Nanobody replacements against a bacterial AB hydrolase-1 domain protein

The target is an AB hydrolase-1 domain-containing protein from Gammaproteobacteria, and the sequence may cover just one domain. The site is mostly loops, bordered by bits of helix and strand. The binder is a 113-residue nanobody, and both chains are numbered sequentially rather than by an antibody scheme.

Target: MKRTVVLLHGLWMPGLAMHWLAGRLQAAGYDTEVFSYLSVADGPDRAVQALVDKIGTREVDLVAHSLGGLIAMQALREATHLKVGRLVCIGAPLGGSGAASGLLRLPMAALLLGQSAALLREGFPEWTGAAEVGAIAGSVPHGLGALFAGFAGEHDGTVAVDETRLAGLKDHVVIPASHSGLLFSALAAEQTVAFLSTGRFAGQGA

Starting nanobody: DVQLQASGGGSVQAGGSLRLSCVASQNLDSFFAMGWYRQVPGSQRERVALINRRKIYYAGSVEGRFTISRDNAKNSIYLQMNNLKPEDSAVYYCRAVERRDYWGQGTQVTVSS

Backbone model:
Amino acid sequence: MKRTVVLLHGLWMPGLAMHWLAGRLQAAGYDTEVFSYLSVADGPDRAVQALVDKIGTREVDLVAHSLGGLIAMQALREATHLKVGRLVCIGAPLGGSGAASGLLRLPMAALLLGQSAALLREGFPEWTGAAEVGAIAGSVPHGLGALFAGFAGEHDGTVAVDETRLAGLKDHVVIPASHSGLLFSALAAEQTVAFLSTGRFAGQGA
Amino acid sequence: DVQLQASGGGSVQAGGSLRLSCVASQNLDSFFAMGWYRQVPGSQRERVALINRRKIYYAGSVEGRFTISRDNAKNSIYLQMNNLKPEDSAVYYCRAVERRDYWGQGTQVTVSS
């Protein structure tokens, strides 16, 4: 039996943004639930606790966009009892966001990032948990992130490809999509299904 | 195929110093991250130092005493370990991260009172 997939949205995005991707997962035979949280107004601790409570004792997989990936990772670190098999992070700055760091140097910029500013700035040093984590990065540079980050390589307009990498990931893939475009990319949906079913992204060598 | 060769371990009195070396089979810029980990028998392998393109991370127990560094010309990373304590005794492993993790063979560090 396929595990239920819980989907987490990113910063400044309502949970409705995840519905297209949820539909693609449903077409692949997954039951899905969209987890909504107040990305700007809630601190990460409240979002983390709400996610832990939603998962409860169930065995689930997770799919998370942007900030949602950091929330999911934090939840898995803090609540080691959770039974999460696989986590797919889509455009998530798991190692910390240069755009968030650049923005925080400006006066009043915290209003744009909300109470998740520290988590976005810092990310994680590595992943050591039991869940298998895969990351999908976008390479189409659309968005405002370049105004606040000096991107040295490929990026999705908000998050650099290198920011989506983390020691301990099971797999990592780059696809041609912008930050928000990742959520509506057929290729991102296909890669999400592949990782959820096999623990690897498609077309990634042996 | 990535190969990592760790060396420089040995025995030293408490308060002494050692320098570990790890030579990679390819240019260091091809890796997202490289680092040093250690393992005492019966325990899990733990991070000592990790360097990526953005930050260097140290375990709290070694911060201020250990320094990770890179020499791209020699495809090598180093761990300078100063003011060694008996608690630092372990097998030390180097790690390189590309799409996957690659691990070197361990090198034993023994710190005696």

Every structure and binding effect here comes from computation, not from experiment.

At the start, the nanobody's CDR1 rests Phe32 on target Arg165 and Leu166, while CDR2 reaches target Gly95, Pro125, Asp162 and Glu163. Framework Tyr37 and Arg47 join CDR3 Arg95 around target Glu126, and CDR3 also touches target Ala167 and Asp171. Each mutant is made from the running best, initially this starting design, and compared with it.

1. The binder with asparagine 52 to arginine and tyrosine 57 to histidine, both in CDR2, should bind far less avidly than the running best. Asn52 has no lasting contact, while Tyr57 lies on target Pro125. A smaller, more polar ring may cover proline less well, but the mutant cannot be placed reliably, so the cause stays open.

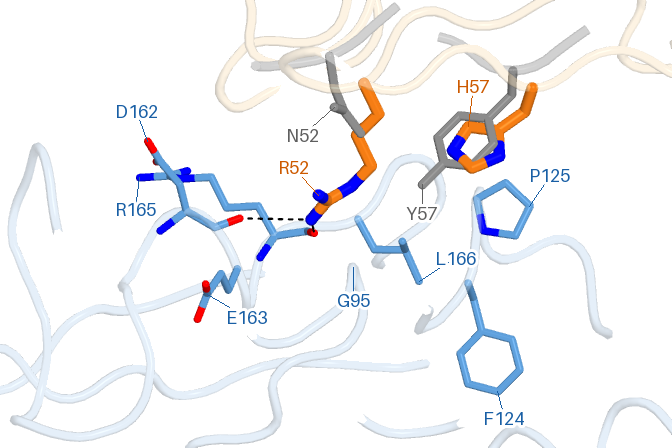
Asparagine 52 to arginine and tyrosine 57 to histidine near target Gly95, Pro125 and Arg165, with old side chains gray, new ones orange and target residues blue. Here and below, any dashes link polar atoms that lie close in one sampled model; the text goes by what most predictions agree on, which may be fewer bonds.

2. My guess from the modelling is that phenylalanine 32 to proline (CDR1) with valine 97 to leucine (CDR3) greatly weakens binding. Phe32 covers target Arg165 and Leu166, and Val97 sits against target Ala167. No dependable complex emerges. Proline removes the aromatic face and constrains the backbone, while leucine needs more room, and either could hurt.

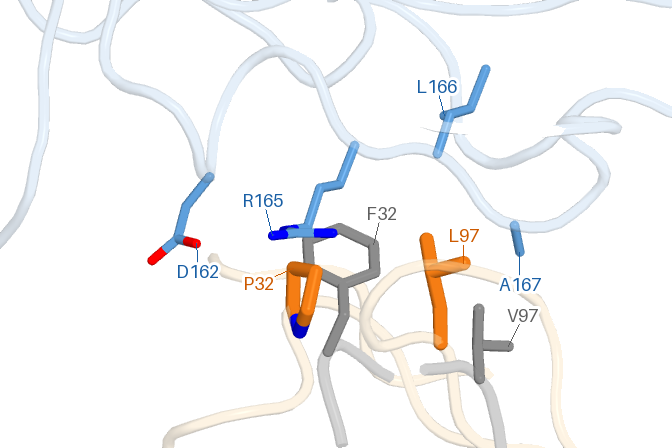
Phenylalanine 32 to proline and valine 97 to leucine, beside target Arg165, Leu166 and Ala167.

3. The variant with tyrosine 57 to proline and arginine 99 to isoleucine (CDR3) is predicted to be a much worse binder. It gives up the ring on target Pro125 and an arginine that pairs with target Asp171, touches Gln204 and sits near the like-charged Arg200. With its position on the target uncertain, I cannot separate those effects.

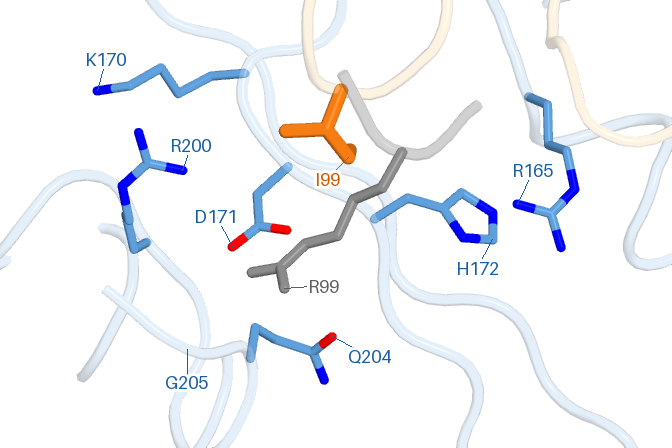
Arginine 99 to isoleucine, near target Lys170, Asp171 and Arg200.

4. Carrying tyrosine 57 to arginine and valine 97 to leucine, the binder is expected to interact far more weakly than the running best. The old side chains meet target Pro125 and Ala167, and the new ones have no trustworthy placement. Leu97 has now featured in two large drops, though never alone.

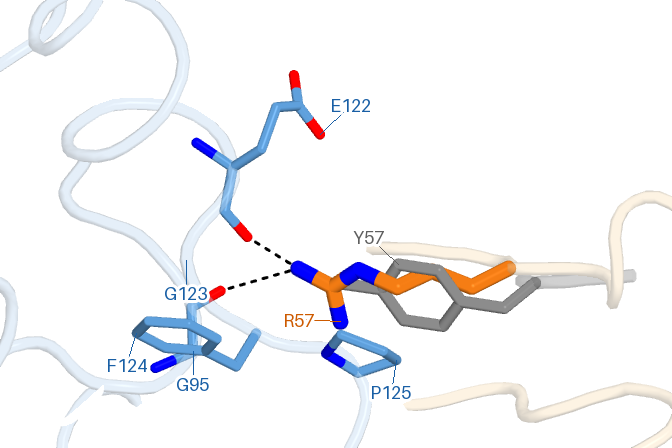
Tyrosine 57 to arginine, near target Glu122, Phe124 and Pro125.

5. Honestly, the mutant with leucine 50 to isoleucine (CDR2) and tyrosine 57 to arginine looks like a wash in predicted binding, so the starting design stays. Position 50 only grazes the target either way. Arg57 still lies on target Pro125 and adds hydrogen bonds to the backbone of Gly95, Glu122 and Phe124. Binder Lys55 also bonds to target Gly95, but binder Arg54 leaves target Glu163 and the Arg99 salt bridge goes, perhaps cancelling the gains. Since Arg57 can be accommodated, Leu97 becomes the likelier problem in mutant 4.

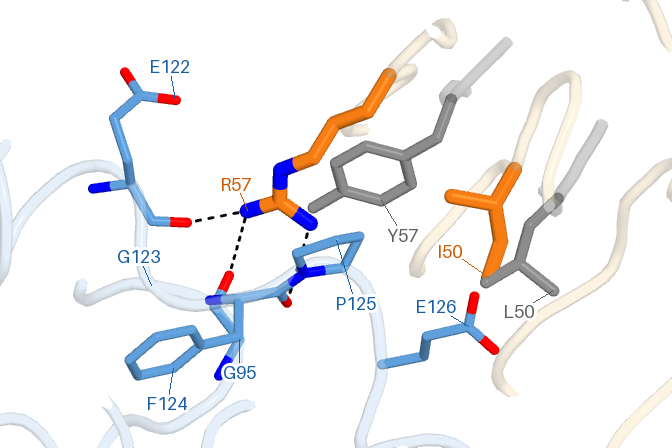
Tyrosine 57 to arginine and leucine 50 to isoleucine, around target Gly95, Glu122, Phe124 and Pro125.

6. Predicted effect on affinity, phenylalanine 32 to tyrosine with tyrosine 57 to methionine: strongly detrimental. The ring on target Arg165 and Leu166 gains a hydroxyl, and the ring on target Pro125 becomes a flexible chain. Both seem mild, yet no convincing binding mode results, and the old contacts do not say why.

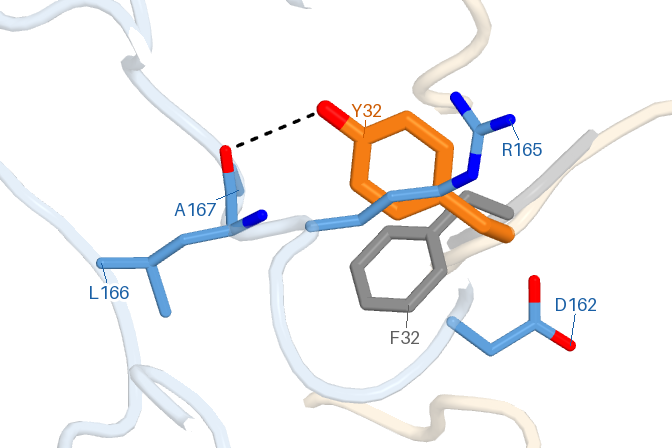
Phenylalanine 32 to tyrosine, beside target Arg165 and Leu166.

7. The binder with phenylalanine 32 to arginine and arginine 54 to histidine (CDR2) should bind much less avidly. Arg54 bonds to the backbone of target Gly95 and leans on Glu163, which the shorter histidine may not reach. Arg32 would bring positive charge up against target Arg165. Both explanations are tentative, since the mutant's orientation is unresolved.

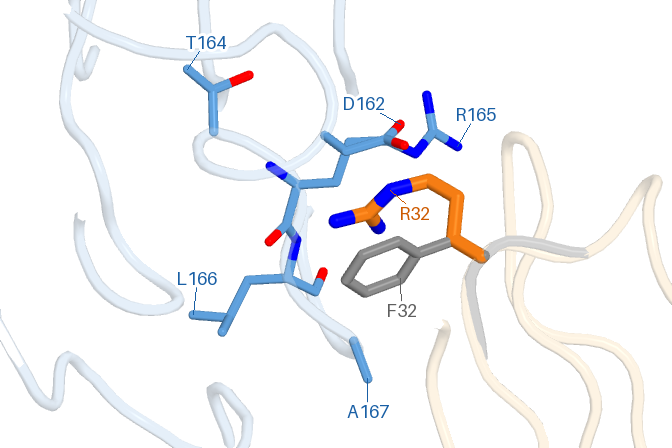
Phenylalanine 32 to arginine near target Arg165 and Leu166, with the mutant laid onto the earlier design's pose.

8. My guess, going by the calculation, is that phenylalanine 32 to tyrosine with tyrosine 57 to lysine sharply weakens binding. As in mutant 6, both aromatic contacts are altered and no reliable complex forms. The shared Tyr32 is suspect, but so is losing the ring on target Pro125.

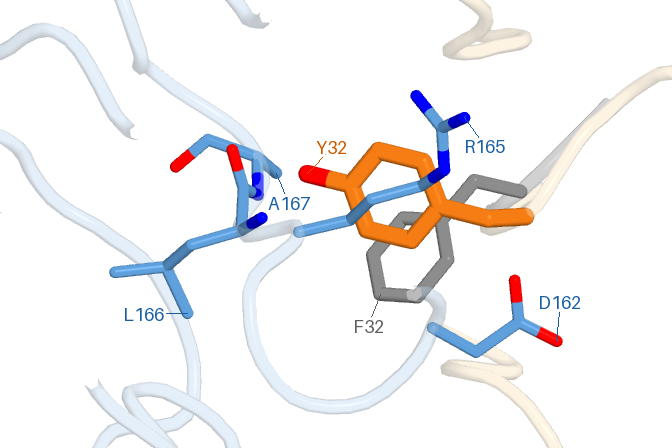
Phenylalanine 32 to tyrosine, with target Asp162, Arg165, Leu166 and Ala167.

9. The variant with arginine 53 to serine (CDR2) and tyrosine 57 to leucine is computed to be a far worse binder. Arg53 lies against target Asp162 and forms a salt bridge with it. Serine is probably too short to cover that surface, and leucine offers target Pro125 no flat face. The new contacts cannot be determined.

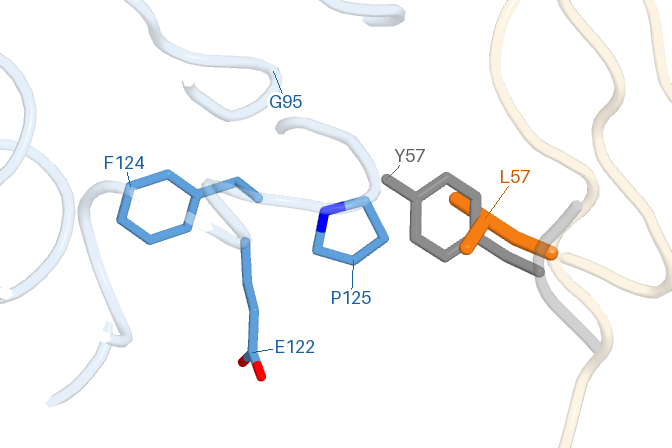
Tyrosine 57 to leucine, near target Phe124 and Pro125.

10. Carrying phenylalanine 32 to tryptophan and arginine 99 to isoleucine, the binder forms a stronger predicted interaction, and it becomes the running best. The nanobody shifts, and Trp32 keeps target Arg165 and Leu166 while extending to Leu169 and His172. Ile99 trades the salt bridge for packing against target Leu169, Lys170 and Asp171, while binder Arg54 loses target Glu163. Broader nonpolar coverage and less repulsion from target Arg200 could both contribute. In hindsight, Pro57 is the likelier problem in mutant 3.

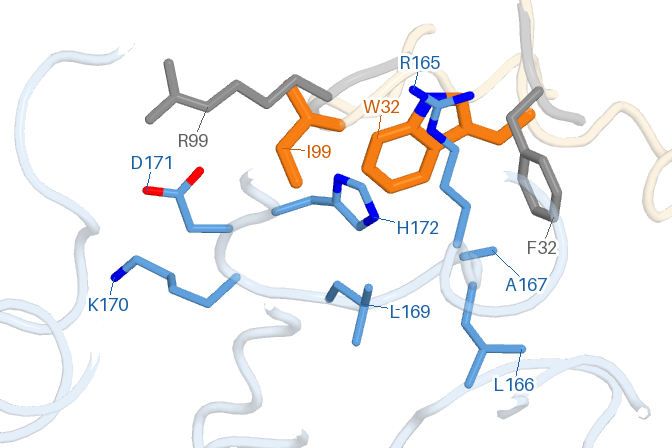
Arginine 99 to isoleucine and phenylalanine 32 to tryptophan, along target Arg165, Leu166, Leu169, Lys170, Asp171 and His172.

11. Honestly, asparagine 52 to arginine with tyrosine 57 to histidine, repeated on this new background, looks like a big step backward in predicted binding. Asn52 now brushes the target around Gly95 and Arg165, and Tyr57 covers target Phe124 as well as Pro125. Again the mutant cannot be positioned with confidence, so the earlier gain does not rescue this pair.

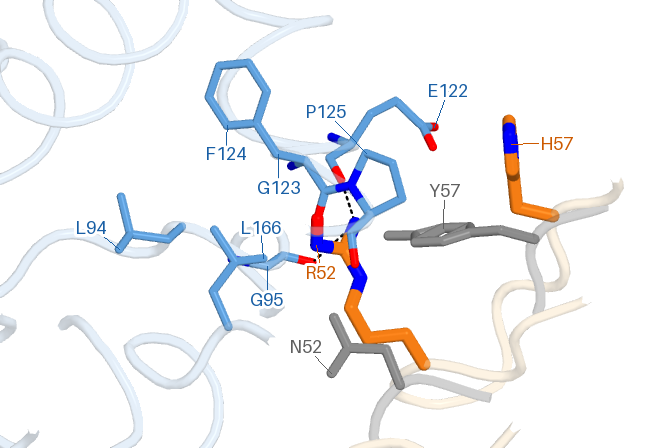
Asparagine 52 to arginine and tyrosine 57 to histidine, near target Gly95, Phe124 and Pro125.

12. Expected effect on affinity, alanine 33 to leucine (CDR1) with valine 97 to serine: very detrimental. Ala33 just reaches target Ala167, and Val97 sits against that same residue. Leucine may crowd the spot while serine removes nonpolar contact, though there is no credible complex to check this against.

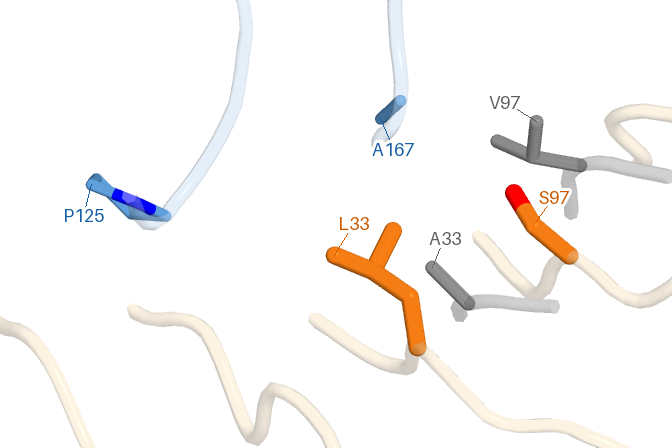
Alanine 33 to leucine and valine 97 to serine, with target Pro125 and Ala167.

13. The binder with asparagine 52 to arginine and arginine 53 to tyrosine should, by prediction, bind more avidly, and it takes over as the running best. Where Asn52 only skims the surface, Arg52 lies on target Gly95 and hydrogen-bonds to the backbone of Gly95, Asp162 and Arg165. Arginine's long reach and multiple donors suit exposed carbonyls. Tyr53 extends the old contact with target Asp162 to Glu163. Binder Arg54 gains a backbone bond to target Ala149, while Ile99 leaves target Leu169. This casts suspicion on His57 in mutants 1 and 11, although Arg52 might also need Tyr53 beside it.

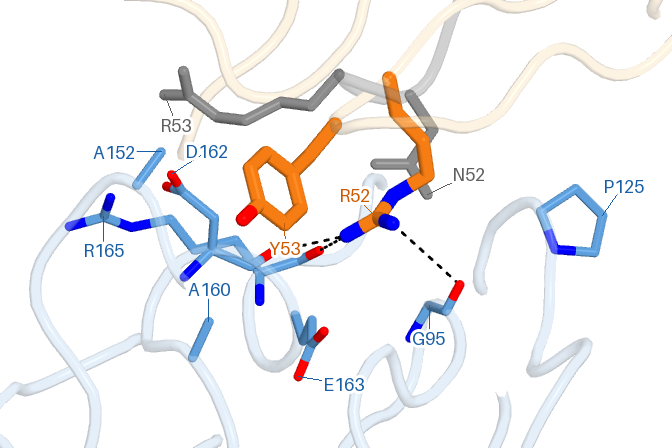
Asparagine 52 to arginine and arginine 53 to tyrosine, among target Gly95, Asp162, Glu163 and Arg165.

14. My guess from the model is that tryptophan 32 to phenylalanine with tyrosine 53 to arginine weakens binding greatly. Both restore starting residues, and the complex becomes uncertain. Phenylalanine probably cannot match the reach of Trp32 to target Leu169 and His172. Arginine removes the ring on target Asp162 and Glu163 and puts three arginines in a row in CDR2.

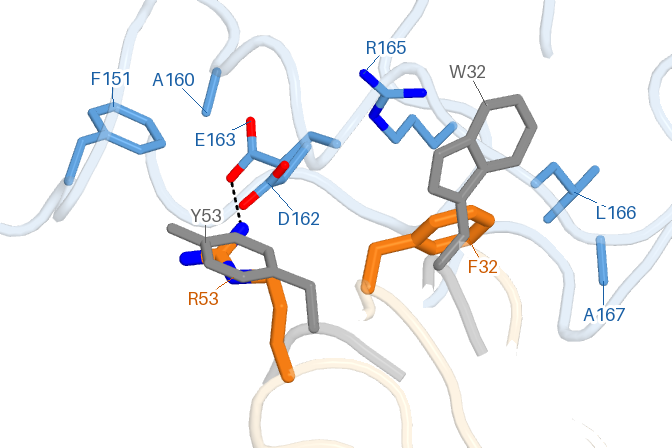
Tryptophan 32 to phenylalanine and tyrosine 53 to arginine, near target Asp162, Glu163, Arg165 and Leu166.

15. The variant with arginine 52 to leucine and tyrosine 57 to lysine is predicted to be a much poorer binder. Leucine's side chain cannot make the bonds Arg52 offers to target Gly95, Asp162 and Arg165, and lysine removes the ring from target Pro125. Either loss might explain why no clear binding mode remains.

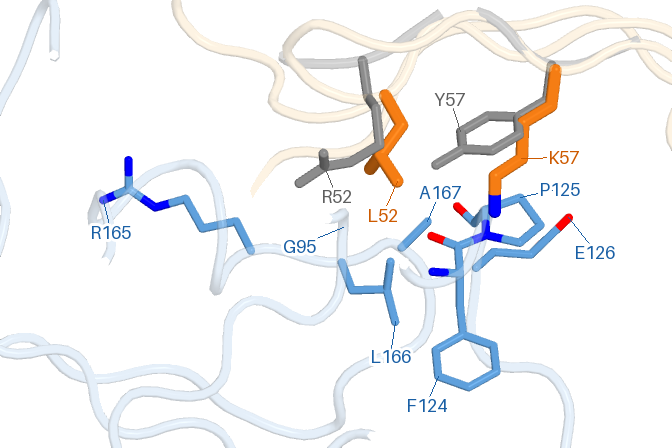
Arginine 52 to leucine and tyrosine 57 to lysine near target Gly95, Pro125 and Arg165, with the mutant laid onto the earlier design's pose.

16. Carrying arginine 54 to lysine and glutamate 98 to asparagine (CDR3), the binder has a stronger modelled interaction and becomes the running best. Lys54 keeps the backbone bond to target Gly150 but drops the one to Ala149. Position 98 has no persistent contact before or after. The gains are next door: binder Tyr53 bonds to the backbone of target Ala152 and rests on Ala160, and binder Lys55 settles on target Gly95. CDR2 may seat better, but I cannot credit either replacement alone.

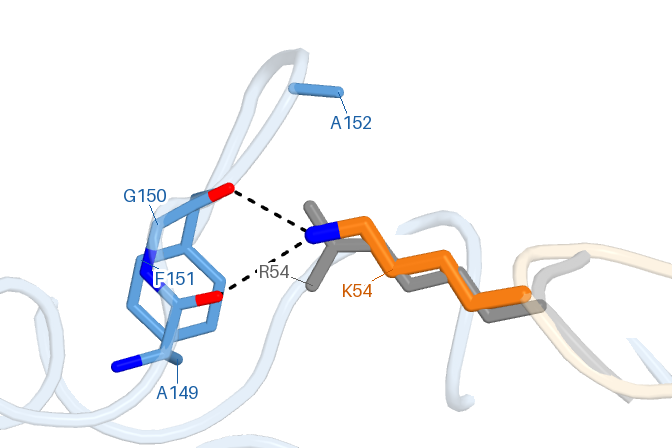
Arginine 54 to lysine, beside target Ala149, Gly150 and Ala152.

17. Honestly, the mutant with tyrosine 53 to proline and lysine 54 to isoleucine looks like a major step backward in computed binding. The backbone bonds to target Ala152 and Gly150 vanish, along with the tyrosine's broad packing. Pro53 merely grazes target Asp162, and Ile54 hardly reaches Glu163. Binder Lys55 leaves target Gly95 for a salt bridge with Glu122, and Tyr57 bonds to that glutamate's backbone, but these evidently do not compensate.

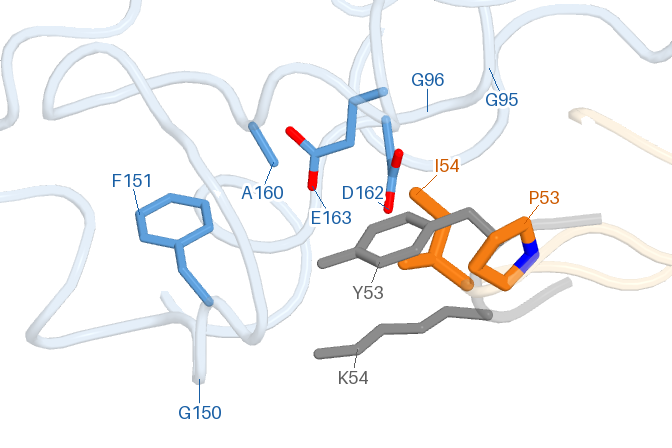
Tyrosine 53 to proline and lysine 54 to isoleucine, near target Gly150, Ala160, Asp162 and Glu163.

The overall best is mutant 16, which carries Trp32, Arg52, Tyr53, Lys54, Asn98 and Ile99. It is predicted to bind far better than the starting design, and its interface is modelled with confidence.

Final nanobody: DVQLQASGGGSVQAGGSLRLSCVASQNLDSFWAMGWYRQVPGSQRERVALIRYKKIYYAGSVEGRFTISRDNAKNSIYLQMNNLKPEDSAVYYCRAVNIRDYWGQGTQVTVSS

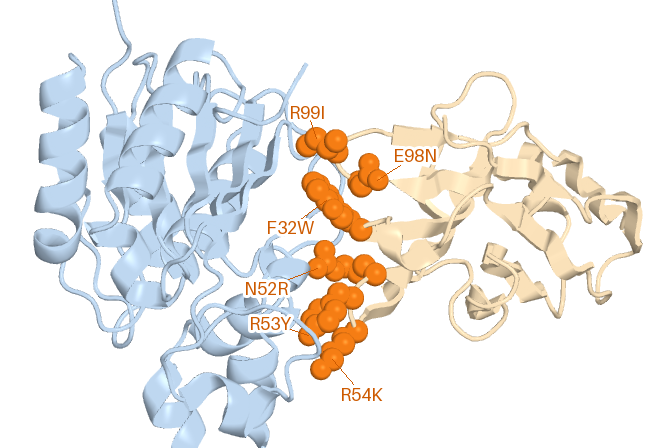
The whole final complex, with the target pale blue, the binder pale orange and side chains that differ from the start as orange spheres.

So what does this target want? Replacements came in pairs, so individual preferences are inferences. The predictions favor a large aromatic, tryptophan, at binder position 32 across target Arg165, Leu166, Leu169 and His172. In CDR3 they favor nonpolar side chains, with Val97 on target Ala167 and Ile99 against target Lys170 and Asp171.

In CDR2 they favor long hydrogen-bond donors that reach the target's backbone: Arg52 to Asp162 and Arg165, Tyr53 to Ala152, Lys54 to Gly150 and Lys55 to Arg121. Tyr53 also covers target Ala160, Asp162 and Glu163. Binder Tyr57, Leu50 and Arg47 surround target Pro125, while binder Tyr37, Arg47 and Arg95, never varied, hold target Glu126.

The predictions argue against shortening the donors at binder positions 52 to 54, putting proline at contact positions, or disturbing the fit of Ala33 and Val97. They also discourage replacing Tyr57, where only arginine paired with Ile50 breaks even.